# Reading a minibinder's interface with a MarR-type domain

The binder covers one face of a helix, and the neighbouring strands, on an HTH marR-type domain-containing protein from Sphingomonadaceae. All structures and binding effects here are computed predictions, and none has been measured.

Target: MARKPLRLDQFMPYRLSVAANRVSGAVASAYDRLFALSVPEWRVIAVLAESEGATQNAIGQKTAMDKVTVSRAAISLAGRGLIERSPNPRDGRSHMLSLSREGRNLYRRIAPKALELEADIFSVLSQEDLARFREALDHVARKAAELSGKRD

Starting 66-residue binder: MNIDDMTEEEFEEFMEKMSNEQVLLMAYLLAEAYFDFPDGEDKPFGEKVKRFYQIALRVLERRLRQ

Modelled complex:
Amino acid sequence: MARKPLRLDQFMPYRLSVAANRVSGAVASAYDRLFALSVPEWRVIAVLAESEGATQNAIGQKTAMDKVTVSRAAISLAGRGLIERSPNPRDGRSHMLSLSREGRNLYRRIAPKALELEADIFSVLSQEDLARFREALDHVARKAAELSGKRD
Amino acid sequence: MNIDDMTEEEFEEFMEKMSNEQVLLMAYLLAEAYFDFPDGEDKPFGEKVKRFYQIALRVLERRLRQ
């Protein structure tokens, strides 16, 4: 019995990866041009803005970035004066990072541009299709997590 | 700032212009990186972190001697 040949350009996991890389690339180009930020640096800023501070470990978990990538980004942002230390109310022995005043001001300039880029990229979809796309992404992500043996 | 592109001299000059709080933060981040990435992980970054951490310690020592 002959097996159906895999066609990479019809294989949905591959198509998802390509689309994600292209969307991320478009956003990265805009951030570099407008704000001199790498994608890892932007992700650190965004996490710190949303969480009102975070440890480097928490940043890594939320962004799916390894420790070296988080560390390099944090060092770069600190050198630019965009982050500062803050107290860790849950564990006084670990240090939390937070946005400085300059970092918060930069985030305020970036966030509207990020939303503009999102709207532009996804303008090819109607509101209904975008909602269905979001739901489909959620469903397949949950199923993939189940297959990996995780219940999260 | 991209420490991968900085020389040691450039980094030391940069550190000398920072406030005391910024120097302390930089030293903390470099220490975290130095002790989290001993040898073998991302070798070019790890090597630069080791050198820059030593620079940060020298800058801190000079400020404490004032």
């Amino acid at each position: 019995m002959a097996r159906k040949p895999l066609r990479l350009d019809q294989f949905m996991p591959y198509r998802l990866s390509v689309a994600a890389n292209r969307v991320s690339g478009a956003v990265a180009s805009a951030y570099d041009r407008l704000f001199a930020l790498s994608v890892p640096e932007w992700r650190v800023i965004a996490v710190l803005a949303e969480s009102e501070g975070a440890t480097q470990n928490a940043i890594g978990q939320k962004t799916a970035m390894d420790k070296v990538t988080v560390s390099r980004a944090a060092i770069s942002l600190a050198g630019r004066g965009l982050i500062e230390r803050s107290p860790n109310p849950r564990d006084g022995r670990s240090h939390m990072l937070s946005l400085s005043r300059e970092g918060r001001n930069l985030y305020r300039r970036i966030a509207p541009k990020a939303l503009e880029l999102e709207a532009d990229i996804f303008s090819v979809l109607s509101q209904e299709d975008l909602a269905r796309f979001r739901e489909a992404l959620d469903h397949v992500a949950r199923k993939a997590a189940e297959l990996s043996g995780k219940r999260d | 700032m991209n420490i991968d592109d900085m020389t040691e001299e450039e980094f030391e000059e940069f550190m000398e212009k920072m406030s005391n709080e910024q120097v302390l933060l930089m030293a903390y981040l470099l220490a975290e990186a130095y002790f989290d990435f001993p040898d073998g992980e991302d070798k070019p970054f790890g090597e630069k972190v080791k050198r820059f951490y030593q620079i940060a310690l020298r800058v801190l020592e000079r400020r404490l001697r004032q």

Q56 and residues numbered 67 or higher are the target's; all others are the binder's. Each round is compared with the parent sequence, the best design so far, which stays unless a replacement is named.

## Round 1

Problem: Binder L29 packs against target A74, I75 and L97, while L24 grazes R85. Evaluate the effect of L24K with L29A on affinity.

Solution: Predicted affinity falls sharply, and no reliable pose emerges. Alanine may leave a hydrophobic hollow unfilled, while lysine may repel R85.

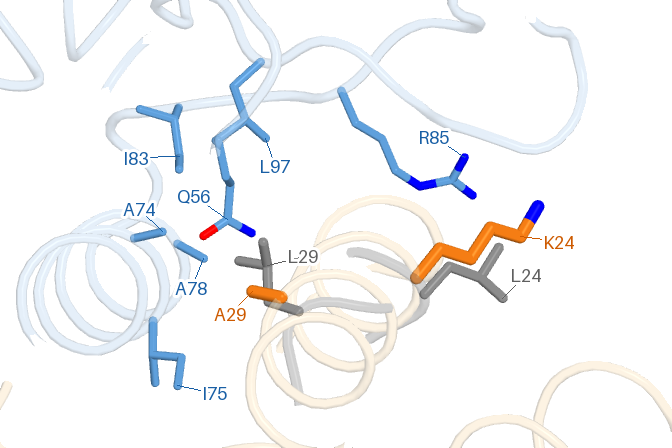
L29A and L24K near target I75, R85 and L97, with old side chains gray, new ones orange and target residues blue. In every panel, a dashed line is a polar contact in that particular model; only those that persist from model to model count as bonds in the text.

## Round 2

Problem: L25 lies against target A78 and I83 through R85, Y28 against H95, and E32 near Q56. Are L25F, Y28V, L29Q and E32V together beneficial, detrimental or neutral?

Solution: Detrimental, as modelled. F25 adds L97, but V28 hardly reaches H95. Q29 trades hydrophobic packing for hydrogen bonds to Q56 and H95, possibly a poor exchange.

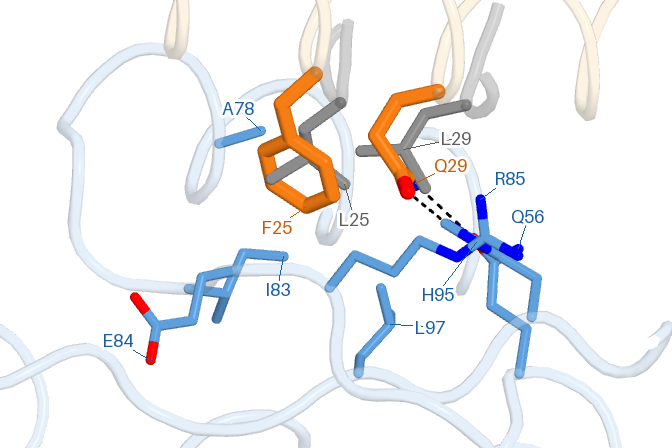
L25F and L29Q near target Q56, I83 and H95.

## Round 3

Problem: D4 forms a salt bridge with target R72, and Y28 rests on H95. Would D4E with Y28W alter binding?

Solution: Yes, it is predicted to strengthen, and this becomes the parent sequence. E4 keeps the bridge and adds packing, while W28 spans R85, H95 and L97. Both larger side chains plausibly help.

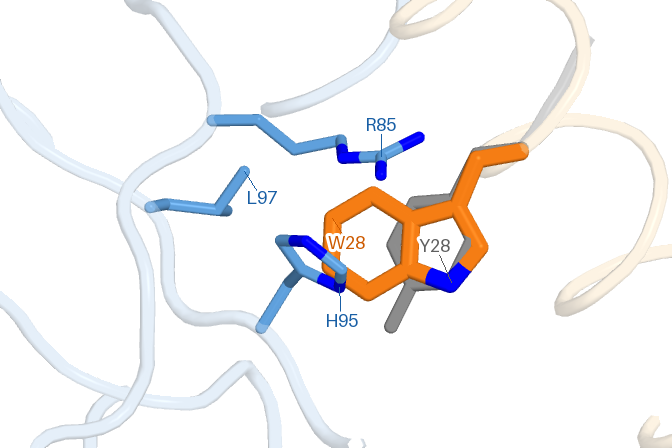
Y28W beside target R85, H95 and L97.

## Round 4

Problem: E8 makes no lasting target contact, and D42 touches V68. What is the outcome of E8A with D42E?

Solution: No meaningful shift is predicted. Neither new residue holds a contact, suggesting that both positions are peripheral.

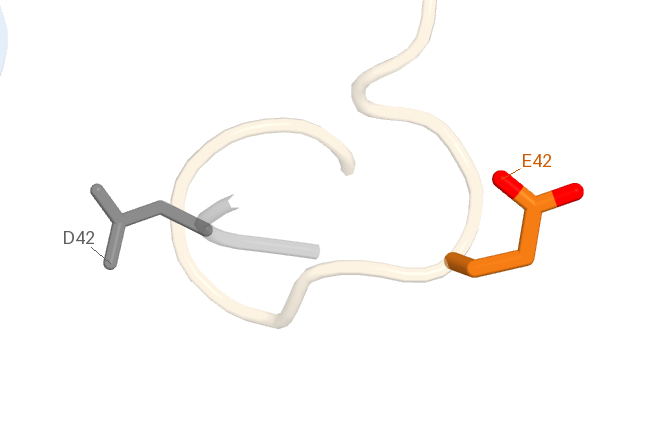
D42E, with the old binder overlaid on the new pose and no target residue near enough to draw.

## Round 5

Problem: E4 pairs with target R72, M26 covers I75 and A78, and E32 brushes Q56. Do E4Y, M26T and E32L make binding stronger or weaker?

Solution: Much weaker, by prediction. Y4 hydrogen-bonds to R72's backbone but cannot form the salt bridge, and short T26 loses I75. Either loss could matter.

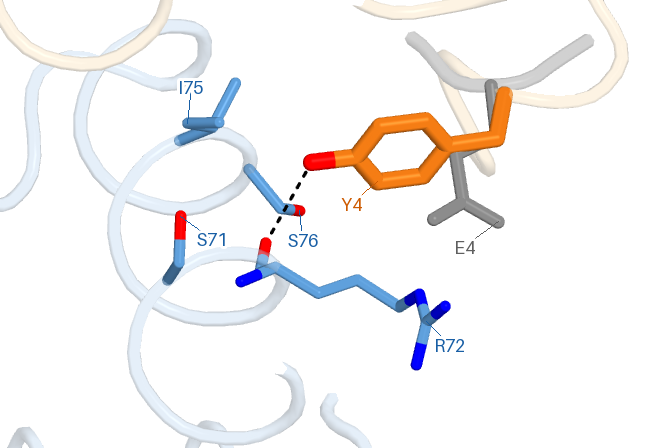
E4Y near target R72 and I75.

## Round 6

Problem: L24 and E32 skim target R85 and Q56 respectively, and D42 touches V68. What is the verdict on L24R, E32M and D42E?

Solution: Indifferent: computed binding and these contacts barely move. Tolerance of a positive charge at 24 points toward L29A as round 1's problem.

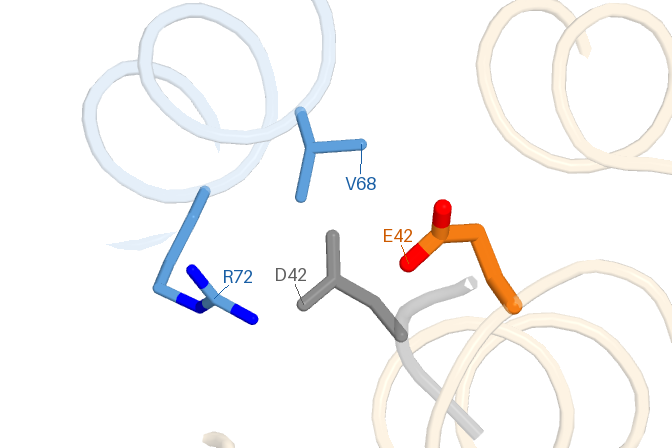
D42E near target V68 and R72.

## Round 7

Problem: E4 and D36 pair with target R72 and K67 respectively, M26 covers I75 and A78, and A33 grazes S71 and I75. Evaluate E4D, M26V, A33M and D36E together.

Solution: Predicted affinity decreases. Both bridges survive and M33 meets S71, but V26 loses A78 and F37 loses K67 and S71. That lost packing may outweigh the gains.

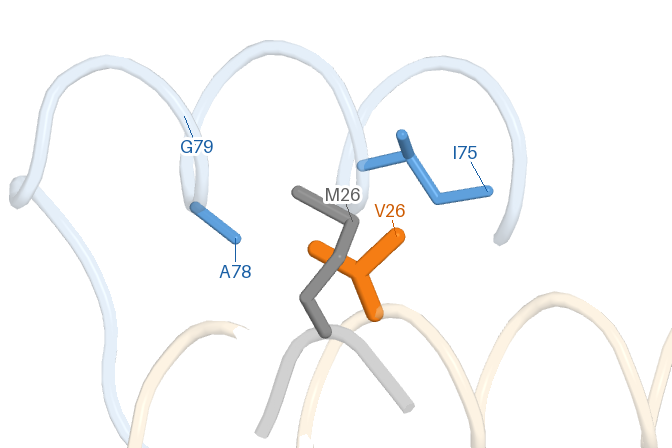
M26V near target I75, A78 and G79.

## Round 8

Problem: M26 sits on the target helix, and W28 on strand residues R85, H95 and L97. Choose a label for M26F with W28H: beneficial, detrimental or neutral.

Solution: Detrimental, the prediction says. F26 shifts from I75 toward G79, and the smaller H28 misses L97. Both give up a hydrophobic partner, a likely cost.

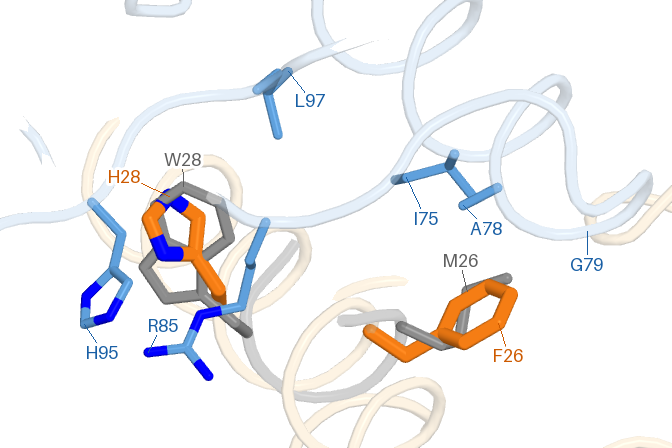
W28H and M26F near target I75, H95 and L97.

## Round 9

Problem: L25 touches target A78 and I83 through R85, while F37 covers K67, V68 and S71. Would L25A with F37M bind differently?

Solution: Yes, more weakly in the model. A25 only grazes R85 and M37 has no steady partner, so two separate patches loosen.

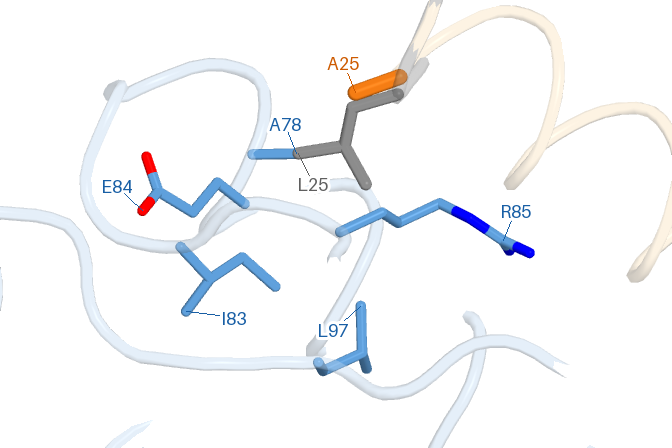
L25A near target A78, I83 and R85.

## Round 10

Problem: E4 pairs with target R72, L29 nestles among A74, I75 and L97, and A33 skims the helix. What comes of E4V, L29F and A33L?

Solution: A large predicted reduction, without a trustworthy pose. Valine removes the charge, and the two bulkier residues may crowd the helix.

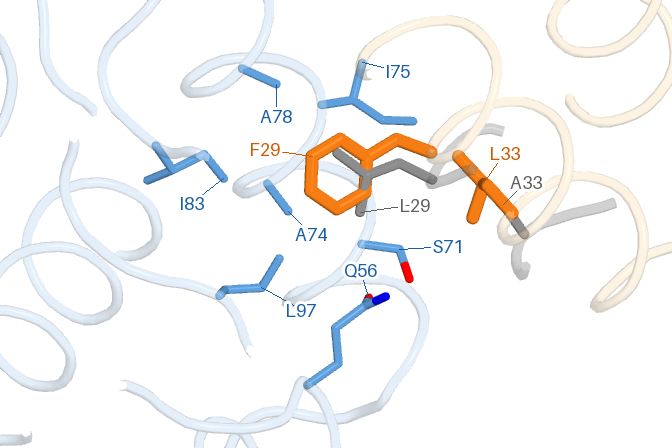
L29F and A33L near target S71, I75 and L97.

## Round 11

Problem: L25 lies along target I83 through R85, E32 near Q56, and D42 on V68. Pick the word for binding with L25T, E32M and D42E: stronger or weaker?

Solution: Stronger, as computed, giving a new parent sequence. T25 hydrogen-bonds to R85's backbone, W28 gains M96, and F45 gains I75. The other two changes appeared in neutral round 6, so threonine, small and able to bond to a strand edge, is the likeliest contributor.

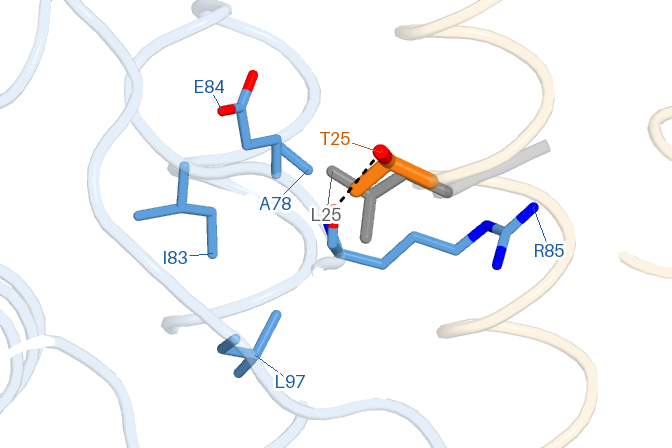
L25T beside target E84 and R85.

## Round 12

Problem: F14 touches target G79, W28 covers the strands, and F45 spans V68, S71, R72 and I75. Give the verdict on F14A, W28Y and F45L.

Solution: Unfavorable: weaker binding is expected. A14 loses contact and L45 only skims R72. Y28 gives up M96 and L97 but bonds to H95's backbone. Reduced aromatic coverage may be responsible.

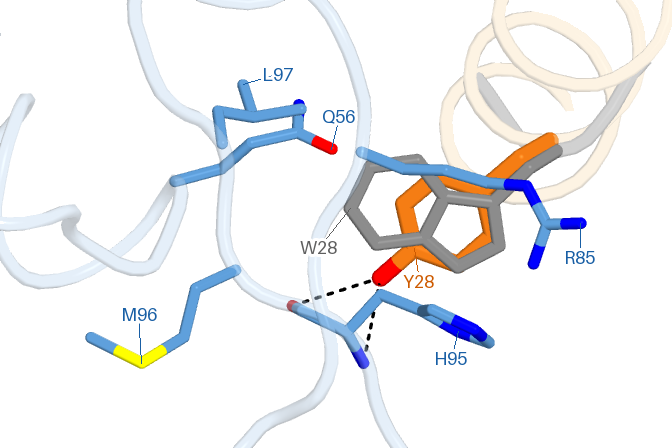
W28Y near target H95, M96 and L97.

## Round 13

Problem: E21 sits near the like-charged target E84, and T25 bonds to R85's backbone. How do E21Q and T25D affect affinity?

Solution: Predicted affinity decreases, although D25 keeps the hydrogen bond and adds a salt bridge to R85. W28 loses M96 and F45 loses I75. Perhaps a charge is costly to bury here, so close to E84.

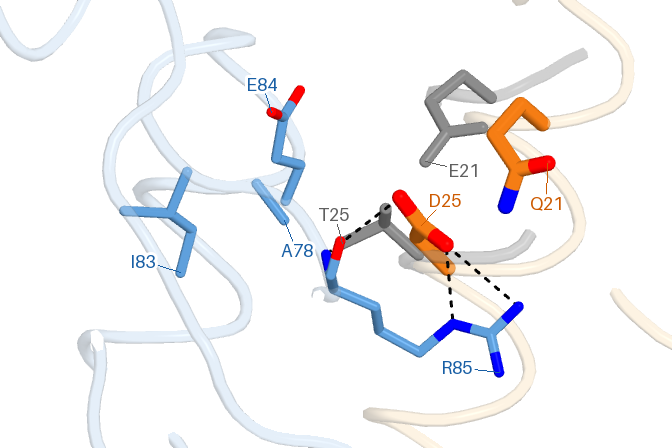
T25D and E21Q near target E84 and R85.

## Round 14

Problem: F14 rests on target G79, while D5, P38 and V49 have no steady target partners. Label the combination D5K, F14H, P38K and V49S.

Solution: Beneficial by prediction, and it becomes the parent sequence. H14 hydrogen-bonds to the backbone of G79, exposed at the helix end, and P44 gains V68. Only H14 among the changes touches the target, but indirect effects of the others remain possible.

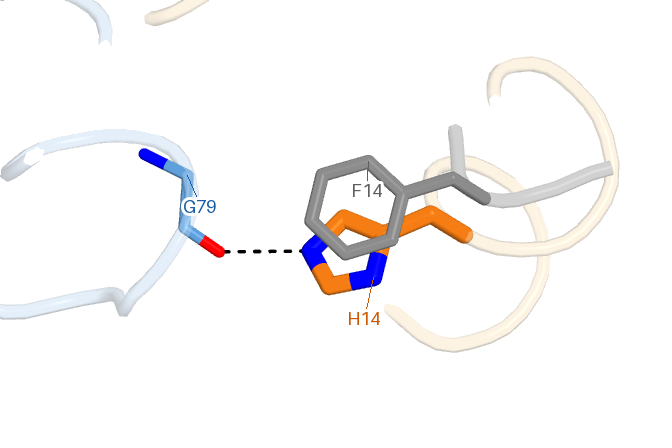
F14H beside target G79.

## Round 15

Problem: Q22 brushes target G81, and L24 now packs against R85. Would Q22N with L24M alter binding?

Solution: No, predicted binding is essentially the same. Both conservative changes preserve their contacts.

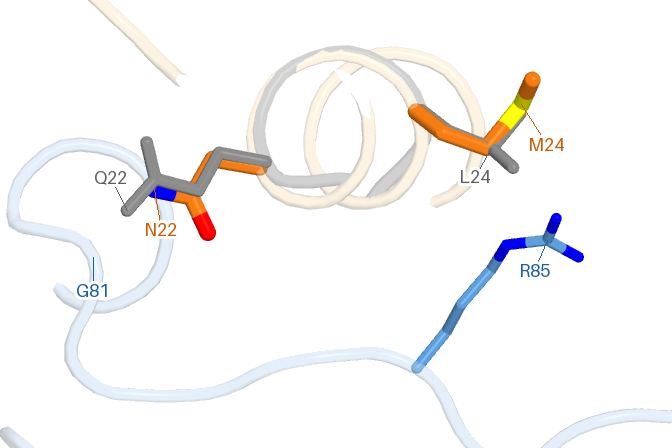
L24M and Q22N near target R85 and G81.

## Round 16

Problem: I3 touches target I75, while P44 packs on V68 and S71 and makes a backbone hydrogen bond to R72. What follows from I3F with P44E?

Solution: No meaningful shift in modelled binding. F3 keeps I75. E44 loses contact, perhaps offset by a new bridge between D36 and K67.

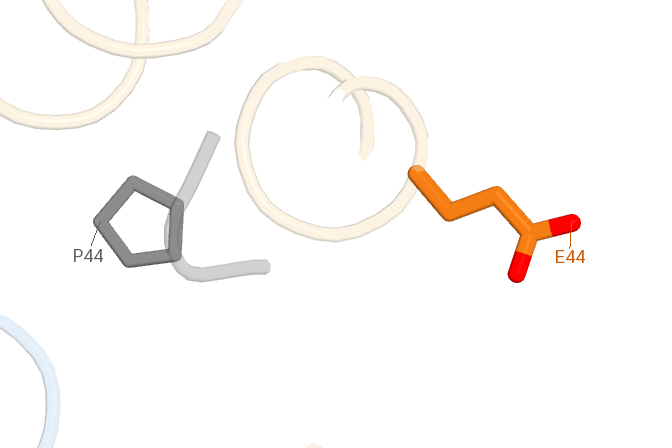
P44E, with the old binder overlaid on the new pose and no target residue near enough to draw.

## Round 17

Problem: M1 touches target S76 and G79, W28 the strands, and P44 the helix, while R63 has no steady partner. Is binding stronger or weaker with M1F, W28Y, P44L and R63K?

Solution: Neither; it is predicted about equal. F1 adds I75, L44 loses contact, and Y28 again swaps packing for a bond to H95's backbone. This suggests that round 12 suffered more from F14A or F45L.

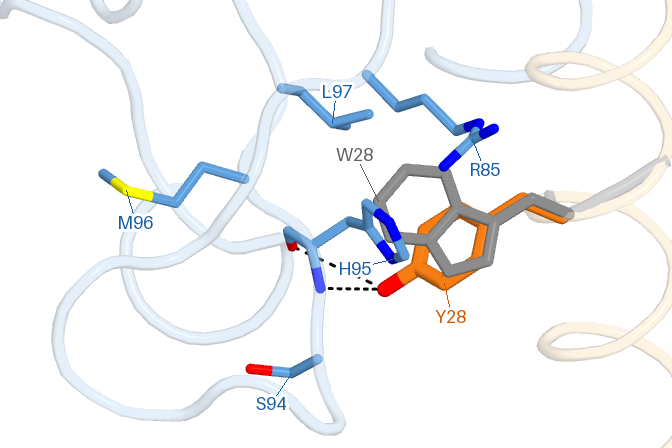
W28Y near target R85, H95 and L97.

## Round 18

Problem: M32 and E42 graze target Q56 and V68 respectively, and F45 packs against R72 and I75. What is the verdict on M32R, E42R and F45M?

Solution: Strongly unfavorable in the prediction, with no dependable pose. Added arginines may repel target K67 and R72, and methionine lacks the flat ring of F45.

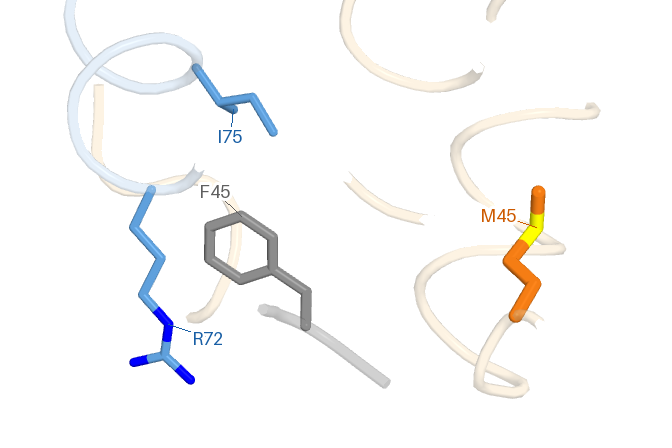
F45M near target R72 and I75, overlaid on the parent's pose.

## Round 19

Problem: E4 pairs with target R72, Q22 brushes G81, and L30 touches I75. Evaluate E4K, Q22D and L30I together.

Solution: Predicted affinity drops steeply, and the pose is uncertain. Lysine facing R72 would turn attraction into repulsion, though the other changes may contribute.

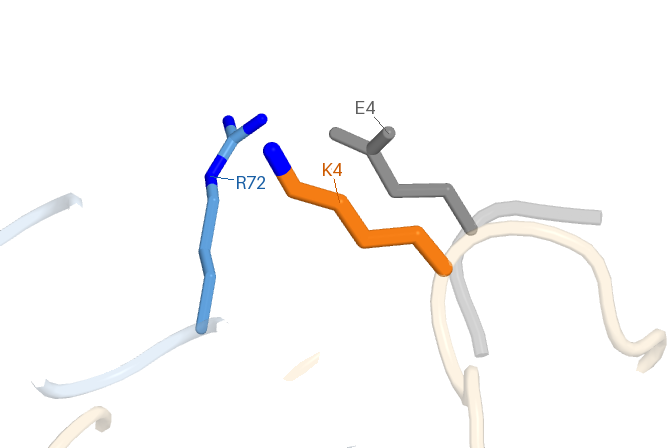
E4K near target R72, overlaid on the parent's pose.

## What this target wants

The best design comes from round 14, with a confidently modelled interface and far better predicted binding than the start. It carries D4E, D5K, F14H, L25T, Y28W, E32M, P38K, D42E and V49S.

Final binder: MNIEKMTEEEFEEHMEKMSNEQVLTMAWLLAMAYFDFKDGEEKPFGEKSKRFYQIALRVLERRLRQ

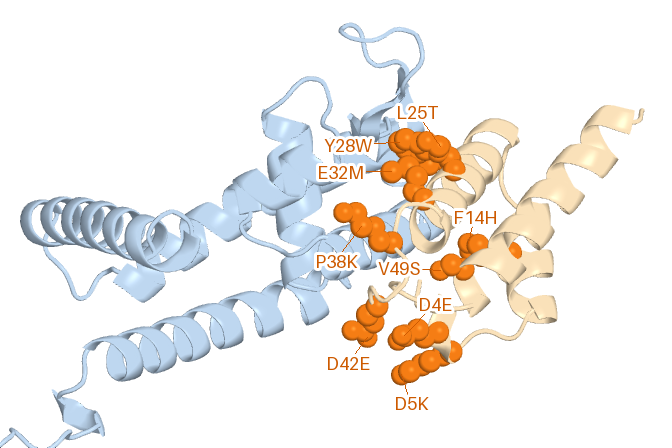
The final complex, with the target pale blue, the binder pale orange and changed side chains as orange spheres.

Changes always came in groups, so individual preferences are inferences. The predictions favor hydrophobic cover around target I75, with binder M26, L29, L30 and F45, and a ring at 37 against K67 and V68. On the strands, they favor a large aromatic at 28 and small, uncharged threonine at 25 bonding to R85's backbone. Along the helix, they favor an acid at 4 facing R72 and histidine at 14 bonding to G79's backbone.

Positions 24 and 44 appear tolerant. The predictions argue against removing the acid at 4, replacing M26 or L29, putting a charge at 25, or giving up the rings at 37 and 45.